# Mutating a nanobody against a Bradyrhizobium DUF6894 protein

The surface covered by this nanobody lay on a DUF6894 domain-containing protein from Bradyrhizobium. It combined aromatic and aliphatic side chains from strands and an adjoining loop with the largely polar face of a helix. All structures and effects described here were predicted by a structural model and have not been verified experimentally.

Target sequence: MPRFYFDYHDCNEVIIDDVGYDLSDRLAVRRLALESLGQAILDGASRNVLGQLAIEVRDAAGPVLRVSATIEMEEPRR

Starting nanobody: EVQLVESGGGLVQPGGSLRLSCAASGFLFHLFGMSWVRQAPGKGLEWIGRINVNGKTNYNPSLKSLVTISRDNSKNTLYLQMNSLRAEDTATYYCARPTYPGIGPSSDSIDDLAYWGQGTTVTVSS

In silico complex, binder last:
Amino acid sequence: MPRFYFDYHDCNEVIIDDVGYDLSDRLAVRRLALESLGQAILDGASRNVLGQLAIEVRDAAGPVLRVSATIEMEEPRR
Amino acid sequence: EVQLVESGGGLVQPGGSLRLSCAASGFLFHLFGMSWVRQAPGKGLEWIGRINVNGKTNYNPSLKSLVTISRDNSKNTLYLQMNSLRAEDTATYYCARPTYPGIGPSSDSIDDLAYWGQGTTVTVSS
């Protein structure tokens, strides 16, 4: 079963996946990456995280997938 | 689908030790802080402690000498080691995951815990 590693990045934190997850298909990989990014966005809103948040997925051969979002907040003058 | 399954409960004599396990699936375990909570018969929920993504632990001060929380990300498993057990430690023990990934320190509140296991029962009896 293929093994995938999910690294997380935002402007303040980096969490490297040293262990990985055995996943049988690429739809599961995509779903986990996108769902985790979405939960990180929600966490960022409660903790006032702005800018880029990303999940980078790797396997034994190297990078496989990167999902990211950018949160910008602008308060118009007046 | 997020699933948390506790195991390792049972009957133990006073002064004994027990290690509980919590098998996690359906989410990226390494991105979440994890907590243990217990409920004694007829009582409310009591927070035991938390382990963060970096392995740092925080404990309920009244239980700190009794418990050790650890995690093994290679097995997607959370552990609770309990020592010197007493009759008052009889309870159902739950593992729980917060709503949000635990990138930094998180709350010591049960209110932030969104996903719970079914629980495993520990009975301390002579």

Numbering runs sequentially along each chain, without an antibody scheme. The binder's first binding loop, CDR1, sat against target Phe6 and Tyr21, CDR2 reached target Ile15, and CDR3 spanned the strands and helix. Each trial mutated the current lead, meaning the best binder so far, initially this starting nanobody.

1. The first trial put serine in place of Leu28, threonine in place of Arg97 and lysine in place of Ile103. Leu28 had rested against target Phe6, Tyr21 and Leu32, Arg97 had grazed target Gln39, and Ile103 had met target Tyr8, Glu13 and Ile15. In this model, the mutations appeared to leave the nanobody worse at binding. No reliable pose emerged. Losing two hydrophobic side chains was a plausible cause, though no single mutation could be blamed.

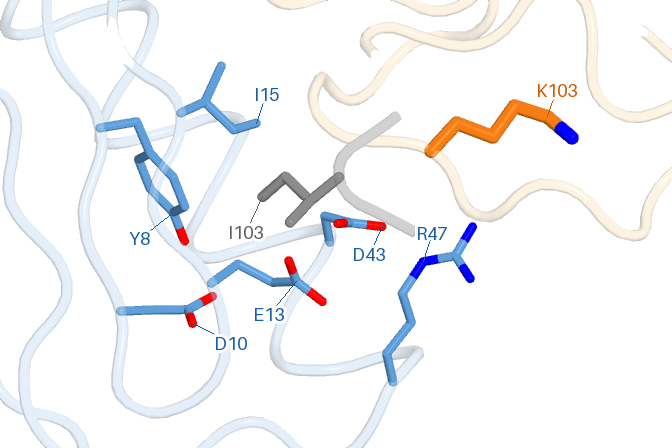
Lysine (orange) in place of Ile103 (gray), overlaid on the earlier pose, with target residues including Tyr8, Glu13 and Ile15 in blue. The close-ups each come from a single predicted structure, whose polar contacts are dashed; only those that persist from model to model count as bonds in the text.

2. Valine went in place of Leu28, the CDR1 residue lying against target Phe6, Tyr21 and Leu32. Per the computed run, this appeared to compromise binding, and the binder's placement became uncertain. Valine is also hydrophobic, but it is shorter and branches closer to the backbone, so it may have failed to fill the same space.

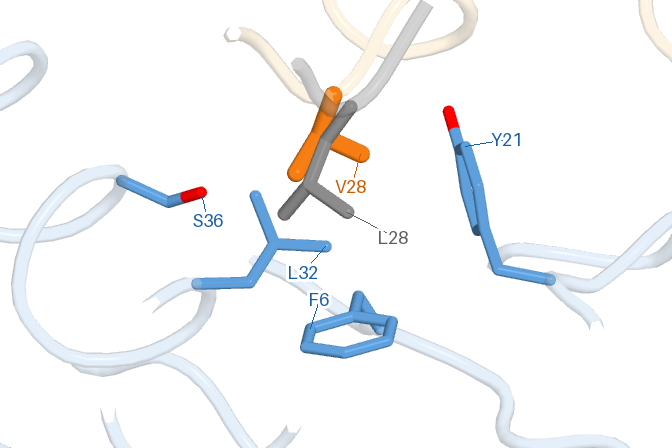
Valine in place of Leu28, with target Phe6, Tyr21, Leu32 and Ser36.

3. This trial combined arginine in place of Phe27, leucine in place of Phe32 and glycine in place of Ser106. In CDR1, Phe27 had brushed target Tyr21 and Leu32, and Phe32 had brushed target Gln39; Ser106 in CDR3 had no lasting contact. There was reason to expect weaker binding from the combination. The new contacts could not be trusted, but the two rings may have helped shape CDR1.

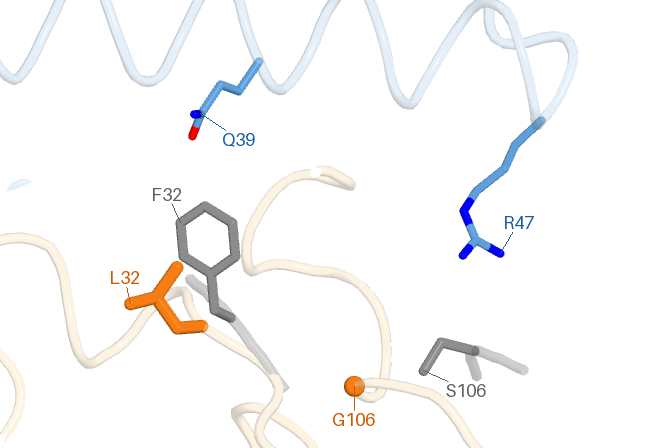
Leucine in place of Phe32 and glycine in place of Ser106, overlaid on the earlier pose, with target Gln39 and Arg47.

4. Tyrosine was tried in place of Gly26, a CDR1 residue that only just reached target Leu32. Here is what the mutation did: it kept predicted affinity about the same, and it was not retained. The tyrosine made the same faint contact, suggesting that this edge of the interface had room for a ring but offered it little to hold.

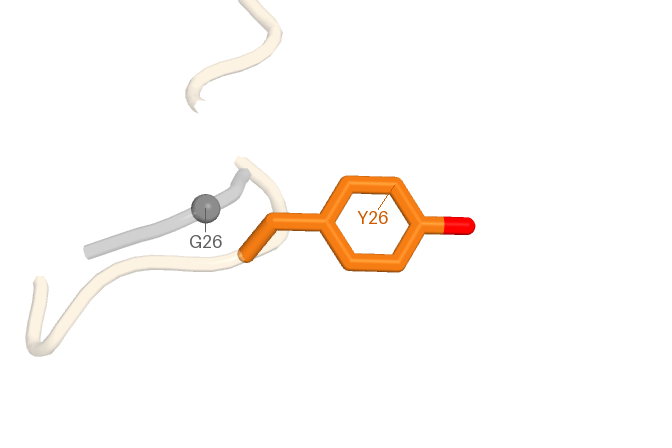
Tyrosine in place of Gly26, with no target residue close enough to draw.

5. Aspartate went in place of Leu28, valine in place of Phe32 and alanine in place of Pro105. Leu28 had covered target Phe6, Tyr21 and Leu32, while Phe32 and Pro105 had skimmed target Gln39 and Arg47, respectively. In this model, the variant appeared to be a poorer binder, with no dependable pose. A carboxylate on a hydrophobic patch was probably costly, although the other mutations may have contributed.

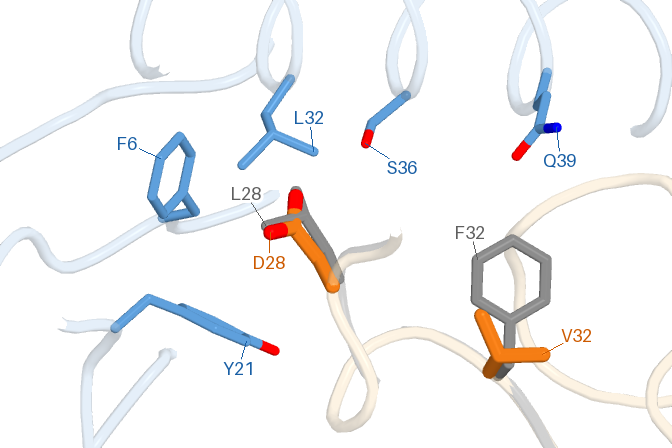
Aspartate in place of Leu28 and valine in place of Phe32, overlaid on the earlier pose, with target Phe6, Tyr21, Leu32 and Gln39.

6. Next came tryptophan in place of Leu28, glutamine in place of Phe32 and leucine in place of Pro101. Leu28 had occupied the patch around target Phe6, Phe32 had lightly touched target Gln39, and Pro101 in CDR3 had leaned on target Gln39 and Ala40. Per the run, predicted binding suffered, and the complex was poorly defined. Tryptophan might have been too bulky, or losing proline might have loosened CDR3.

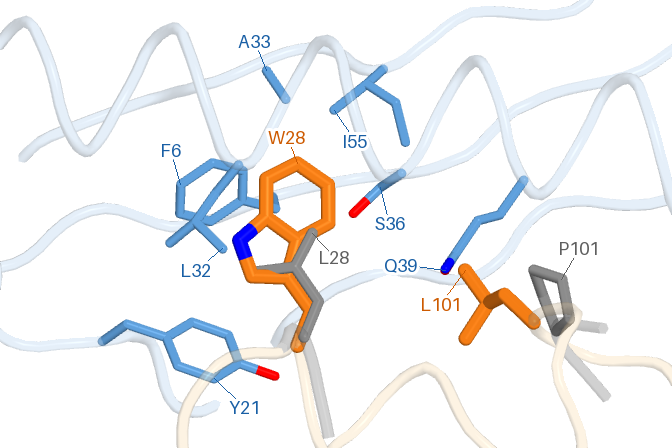
Tryptophan in place of Leu28 and leucine in place of Pro101, overlaid on the earlier pose, with target Phe6, Tyr21, Leu32 and Gln39.

7. The binder received threonine in place of His30, isoleucine in place of Leu31 and glutamine in place of Pro105. His30 had nestled against target Phe6, Asp17 and Tyr21, hydrogen bonding to Tyr21 and the Phe6 backbone. Leu31 had contacted target Ile15, and Pro105 had grazed target Arg47. There was reason to expect that these mutations weakened binding. No convincing pose remained, perhaps partly because threonine could not span histidine's partners.

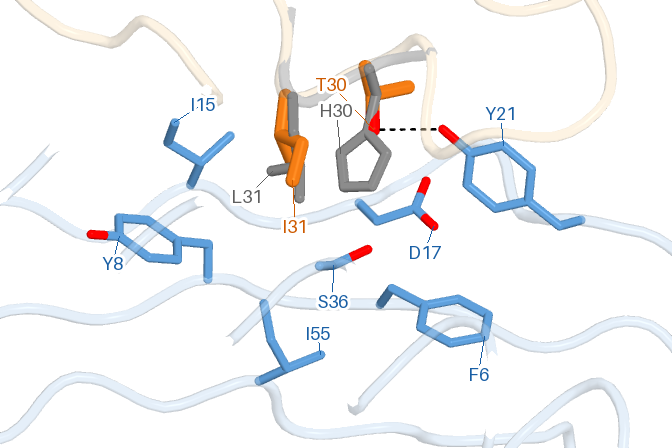
Threonine in place of His30 and isoleucine in place of Leu31, with target Phe6, Ile15, Asp17 and Tyr21.

8. Leucine alone went in place of His30, whose side chain had hydrogen bonded to target Tyr21 and the backbone of target Phe6. The effect was to lower predicted affinity and leave the binder's position in doubt. Leucine offers similar bulk but no side-chain hydrogen bonds, so the site probably depended on histidine's polar atoms, its flat shape, or both.

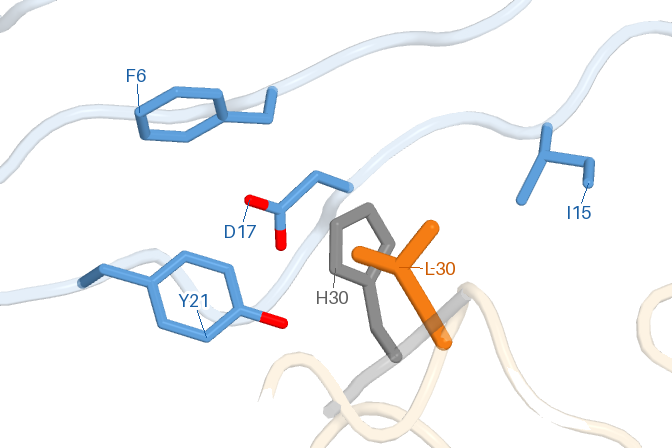
Leucine in place of His30, with target Phe6, Ile15, Asp17 and Tyr21.

9. Three CDR1 neighbors changed together: isoleucine in place of Leu28, valine in place of Phe29 and arginine in place of His30. All had engaged target Tyr21, Phe29 through a backbone hydrogen bond, and Leu28 and His30 had also shared target Phe6. In this model, the nanobody appeared less able to bind and could not be placed reliably. Reshaping consecutive side chains may have spoiled the fit around those target rings.

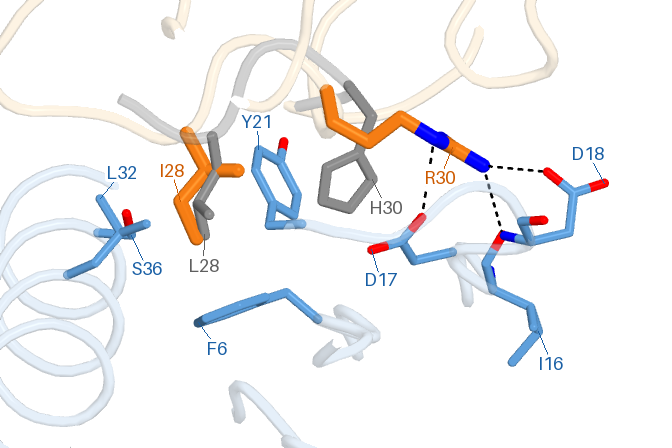
Arginine in place of His30 and isoleucine in place of Leu28, with target Phe6, Asp17, Tyr21 and Leu32.

10. Serine went in place of Thr99, a CDR3 residue in faint contact with target Gln39. Per the computed run, this appeared to boost binding, and the variant became the current lead. Serine touched Gln39 just as lightly, so the contacts did not explain the gain. Dropping a methyl group while keeping the hydroxyl may have let the loop settle more easily.

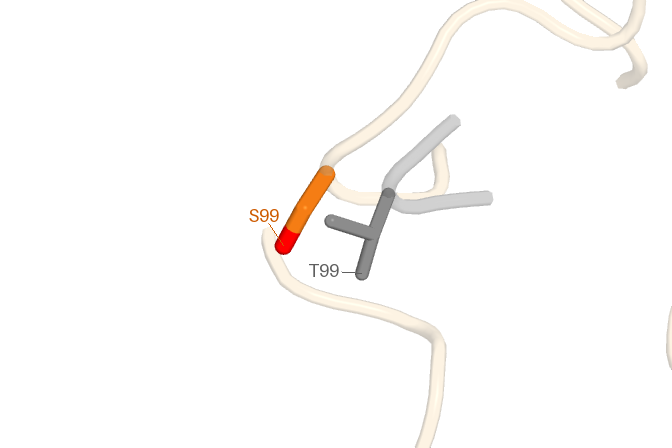
Serine in place of Thr99, with no target residue within drawing range.

11. Arginine was tried in place of Lys56, a CDR2 residue with no steady partner on the target. There was reason to expect weaker binding, so the current lead stood. Arginine preserved the positive charge and likewise found no partner, leaving the loss unexplained by contacts.

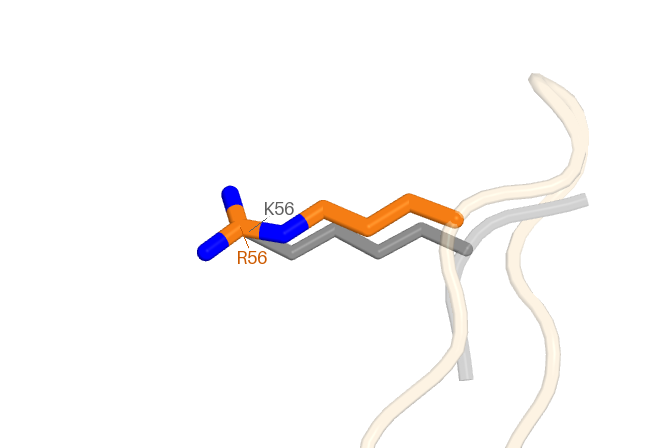
Arginine in place of Lys56, with no target residue near enough to show.

12. Leucine went in place of Phe27, at the fringe of target Tyr21 and Leu32. Here is what that did: it lowered predicted affinity. Leucine kept both glancing contacts, which hinted that the aromatic ring mattered more for supporting CDR1 than for touching the target.

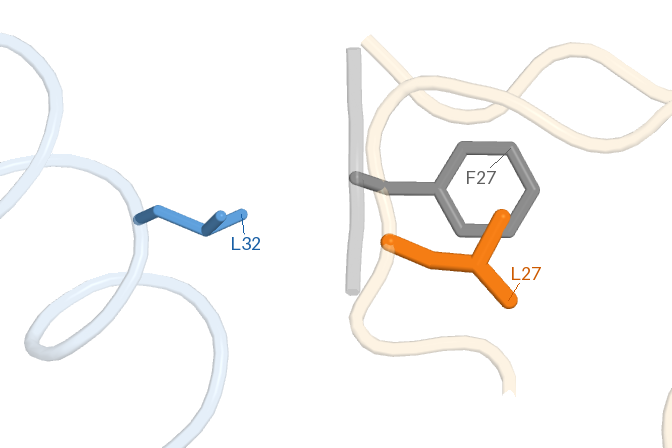
Leucine in place of Phe27, with target Leu32.

13. Asparagine went in place of Leu31, which had rested on Ile15 in a target strand. In this model, the mutation appeared to leave the nanobody far worse at binding, without a credible pose. Asparagine is close to leucine in size but polar, so it was probably a poor partner for the target's isoleucine.

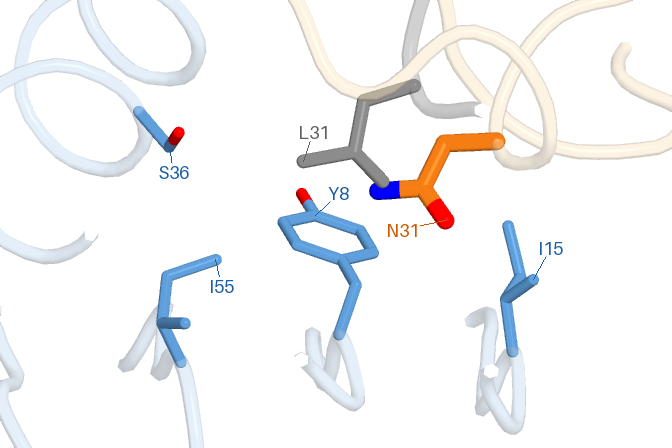
Asparagine in place of Leu31, with target Tyr8, Ile15, Ser36 and Ile55.

14. This trial put tryptophan in place of His30, threonine in place of Ser99 and methionine in place of Ile103. His30 had engaged target Phe6, Asp17 and Tyr21, Ser99 had brushed target Gln39, and Ile103 had covered target Tyr8, Glu13 and Ile15. Per the run, predicted binding was severely compromised, and the pose became unreliable. Restoring threonine reversed a favorable mutation, but either of the others could also have hurt.

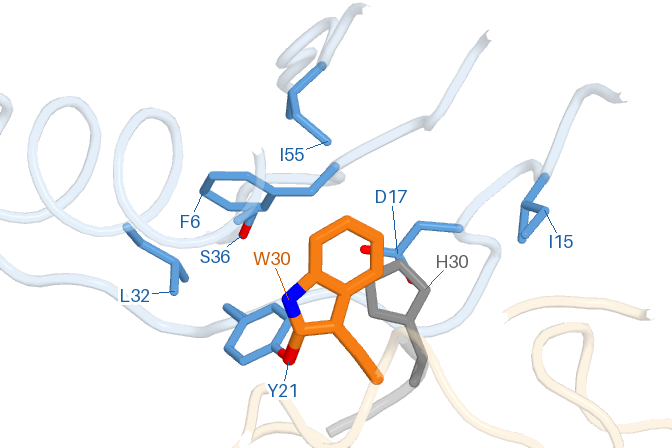
Tryptophan in place of His30, with target residues including Phe6, Asp17, Tyr21 and Leu32.

15. Tryptophan in place of His30 was then tried alone, changing the ring that had bridged target Phe6 and Tyr21. There was reason to expect much weaker binding, and again no trustworthy complex formed. This mutation was therefore sufficient for a large predicted loss. The bigger ring probably could not fit while reproducing histidine's hydrogen bonds.

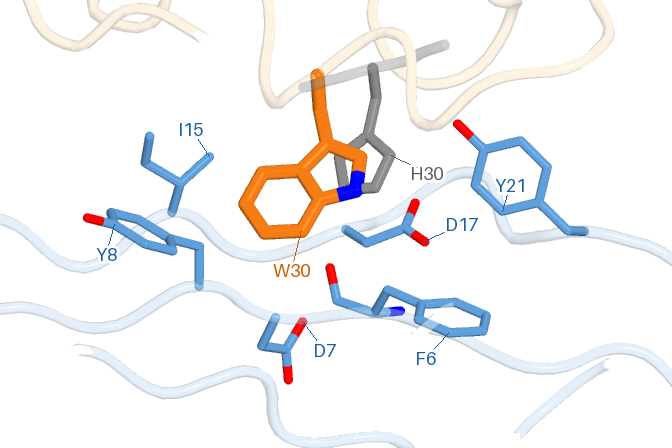
Tryptophan in place of His30, with target residues including Phe6, Tyr8, Asp17 and Tyr21.

16. Methionine went in place of Leu28, the partner of target Phe6, Tyr21 and Leu32. The effect was a steep fall in predicted affinity, with no well-defined placement. Since both valine and methionine had fared poorly as single mutations, the patch seemed to need leucine's particular shape as well as its hydrophobicity.

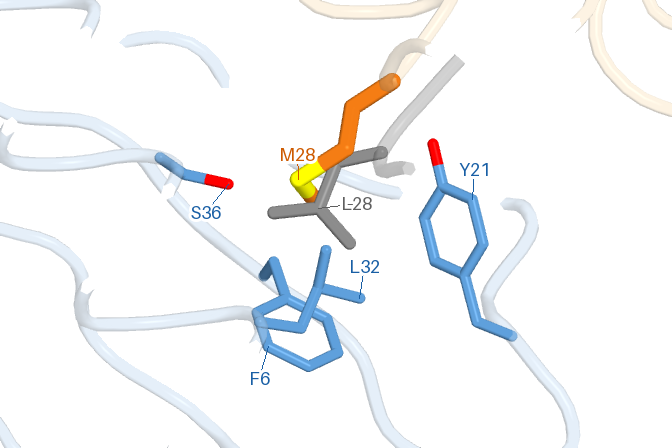
Methionine in place of Leu28, with target Phe6, Tyr21, Leu32 and Ser36.

17. Valine went in place of Phe29, whose backbone had hydrogen bonded to target Tyr21. In this model, the mutation appeared to make a poorer binder. The hydrogen bond survived, but the pose shifted. Binder Val2 now met target Gln39, and binder Asn73 met target Val19 and Tyr21. Meanwhile, binder Tyr100 lost its packing against target Asp43, as did binder Pro101 against target Gln39 and Ala40. Phe29 may therefore have helped orient the nanobody, and the new contacts apparently did not compensate.

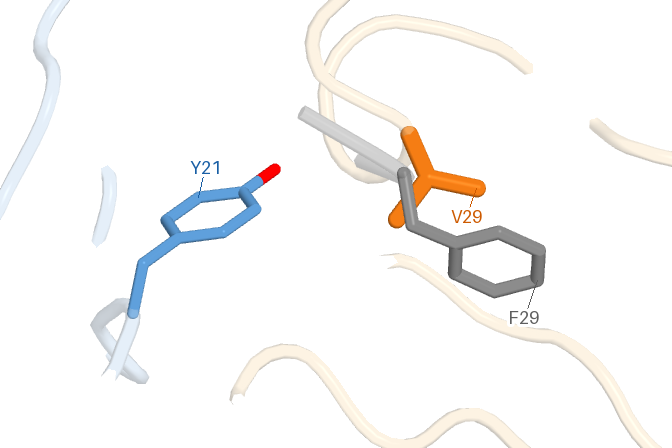
Valine in place of Phe29, with target Tyr21.

18. Serine went in place of Asn52, aspartate in place of Pro98 and glycine in place of Ile103. Asn52 in CDR2 and Pro98 in CDR3 had no lasting target contacts, whereas Ile103 had lain against target Tyr8, Glu13 and Ile15. Per the computed run, the combination appeared to boost binding greatly, and it became the current lead. Ser52 and Asp98 made no steady contacts either, Gly103 only grazed target Glu13, and binder Pro101 stopped packing against target Gln39. These contacts did not account for the gain, which may have come from a more favorable loop conformation.

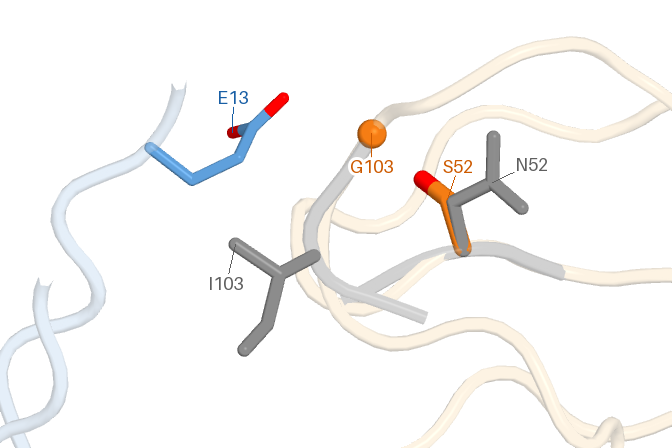
Glycine in place of Ile103 and serine in place of Asn52, with target Glu13 and the old binder overlaid on the new pose.

19. Isoleucine went back in place of Gly103, which had skimmed target Glu13. There was reason to expect binding that was neither stronger nor weaker, so glycine stayed. The restored isoleucine found no stable target contact. Glycine thus seemed unnecessary for the preceding gain, which more likely came from Ser52, Asp98 or both.

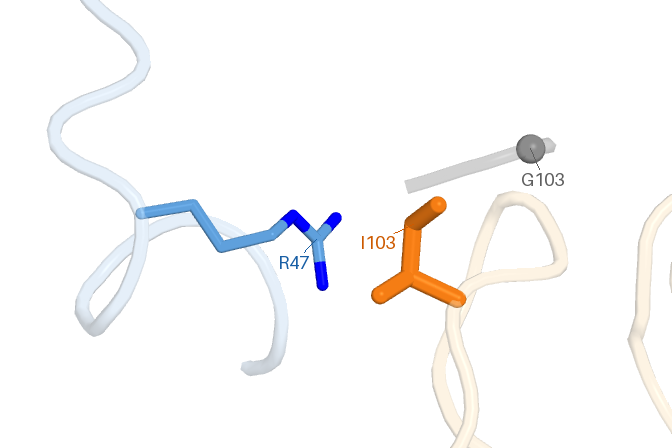
Isoleucine in place of Gly103, with target Arg47 and the old binder overlaid on the new pose.

The best design overall came from trial 18 and was predicted to bind far better than the starting nanobody. It carried serine in place of Asn52, aspartate in place of Pro98, serine in place of Thr99 and glycine in place of Ile103.

Final nanobody: EVQLVESGGGLVQPGGSLRLSCAASGFLFHLFGMSWVRQAPGKGLEWIGRISVNGKTNYNPSLKSLVTISRDNSKNTLYLQMNSLRAEDTATYYCARDSYPGGGPSSDSIDDLAYWGQGTTVTVSS

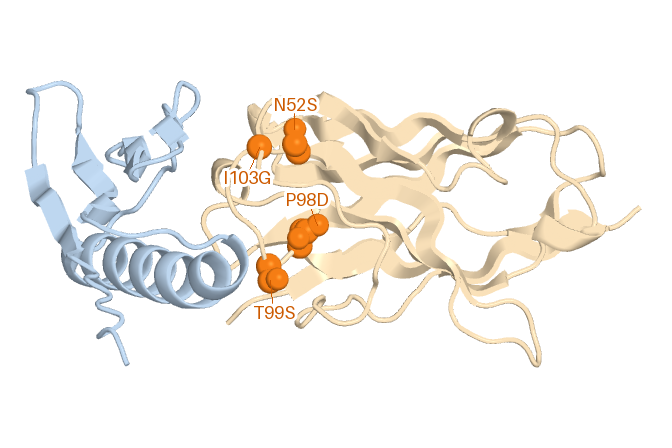
The whole final complex, with the target pale blue, the binder pale orange and side chains that differ from the start as orange spheres.

For this target, the predictions favored a closely fitted CDR1. That meant leucine at binder position 28 against target Phe6, Tyr21 and Leu32; histidine at 30, hydrogen bonding to target Tyr21 and the Phe6 backbone; and a hydrophobic leucine at 31 against target Ile15. Phenylalanines were preferred at binder positions 27 and 29, probably as structural support.

Around that core, binder Val53 and Ser74 met target Ile15 and Val19, respectively. Along the helix, binder Phe32 packed against target Gln39 and binder Arg97 hydrogen bonded to it, while binder Tyr100 and Pro101 rested on target Arg47 and Asp43. None of these was mutated alone, so their side-chain requirements remained uncertain.

The predictions argued against replacing binder Leu28 even with similar hydrophobic residues, exchanging His30 for an aliphatic or larger side chain, making position 31 polar, or putting arginine at 56. They favored keeping the CDR1 contacts intact and adjusting loop residues with little direct target contact: serine at 99, together with serine at 52 and aspartate at 98.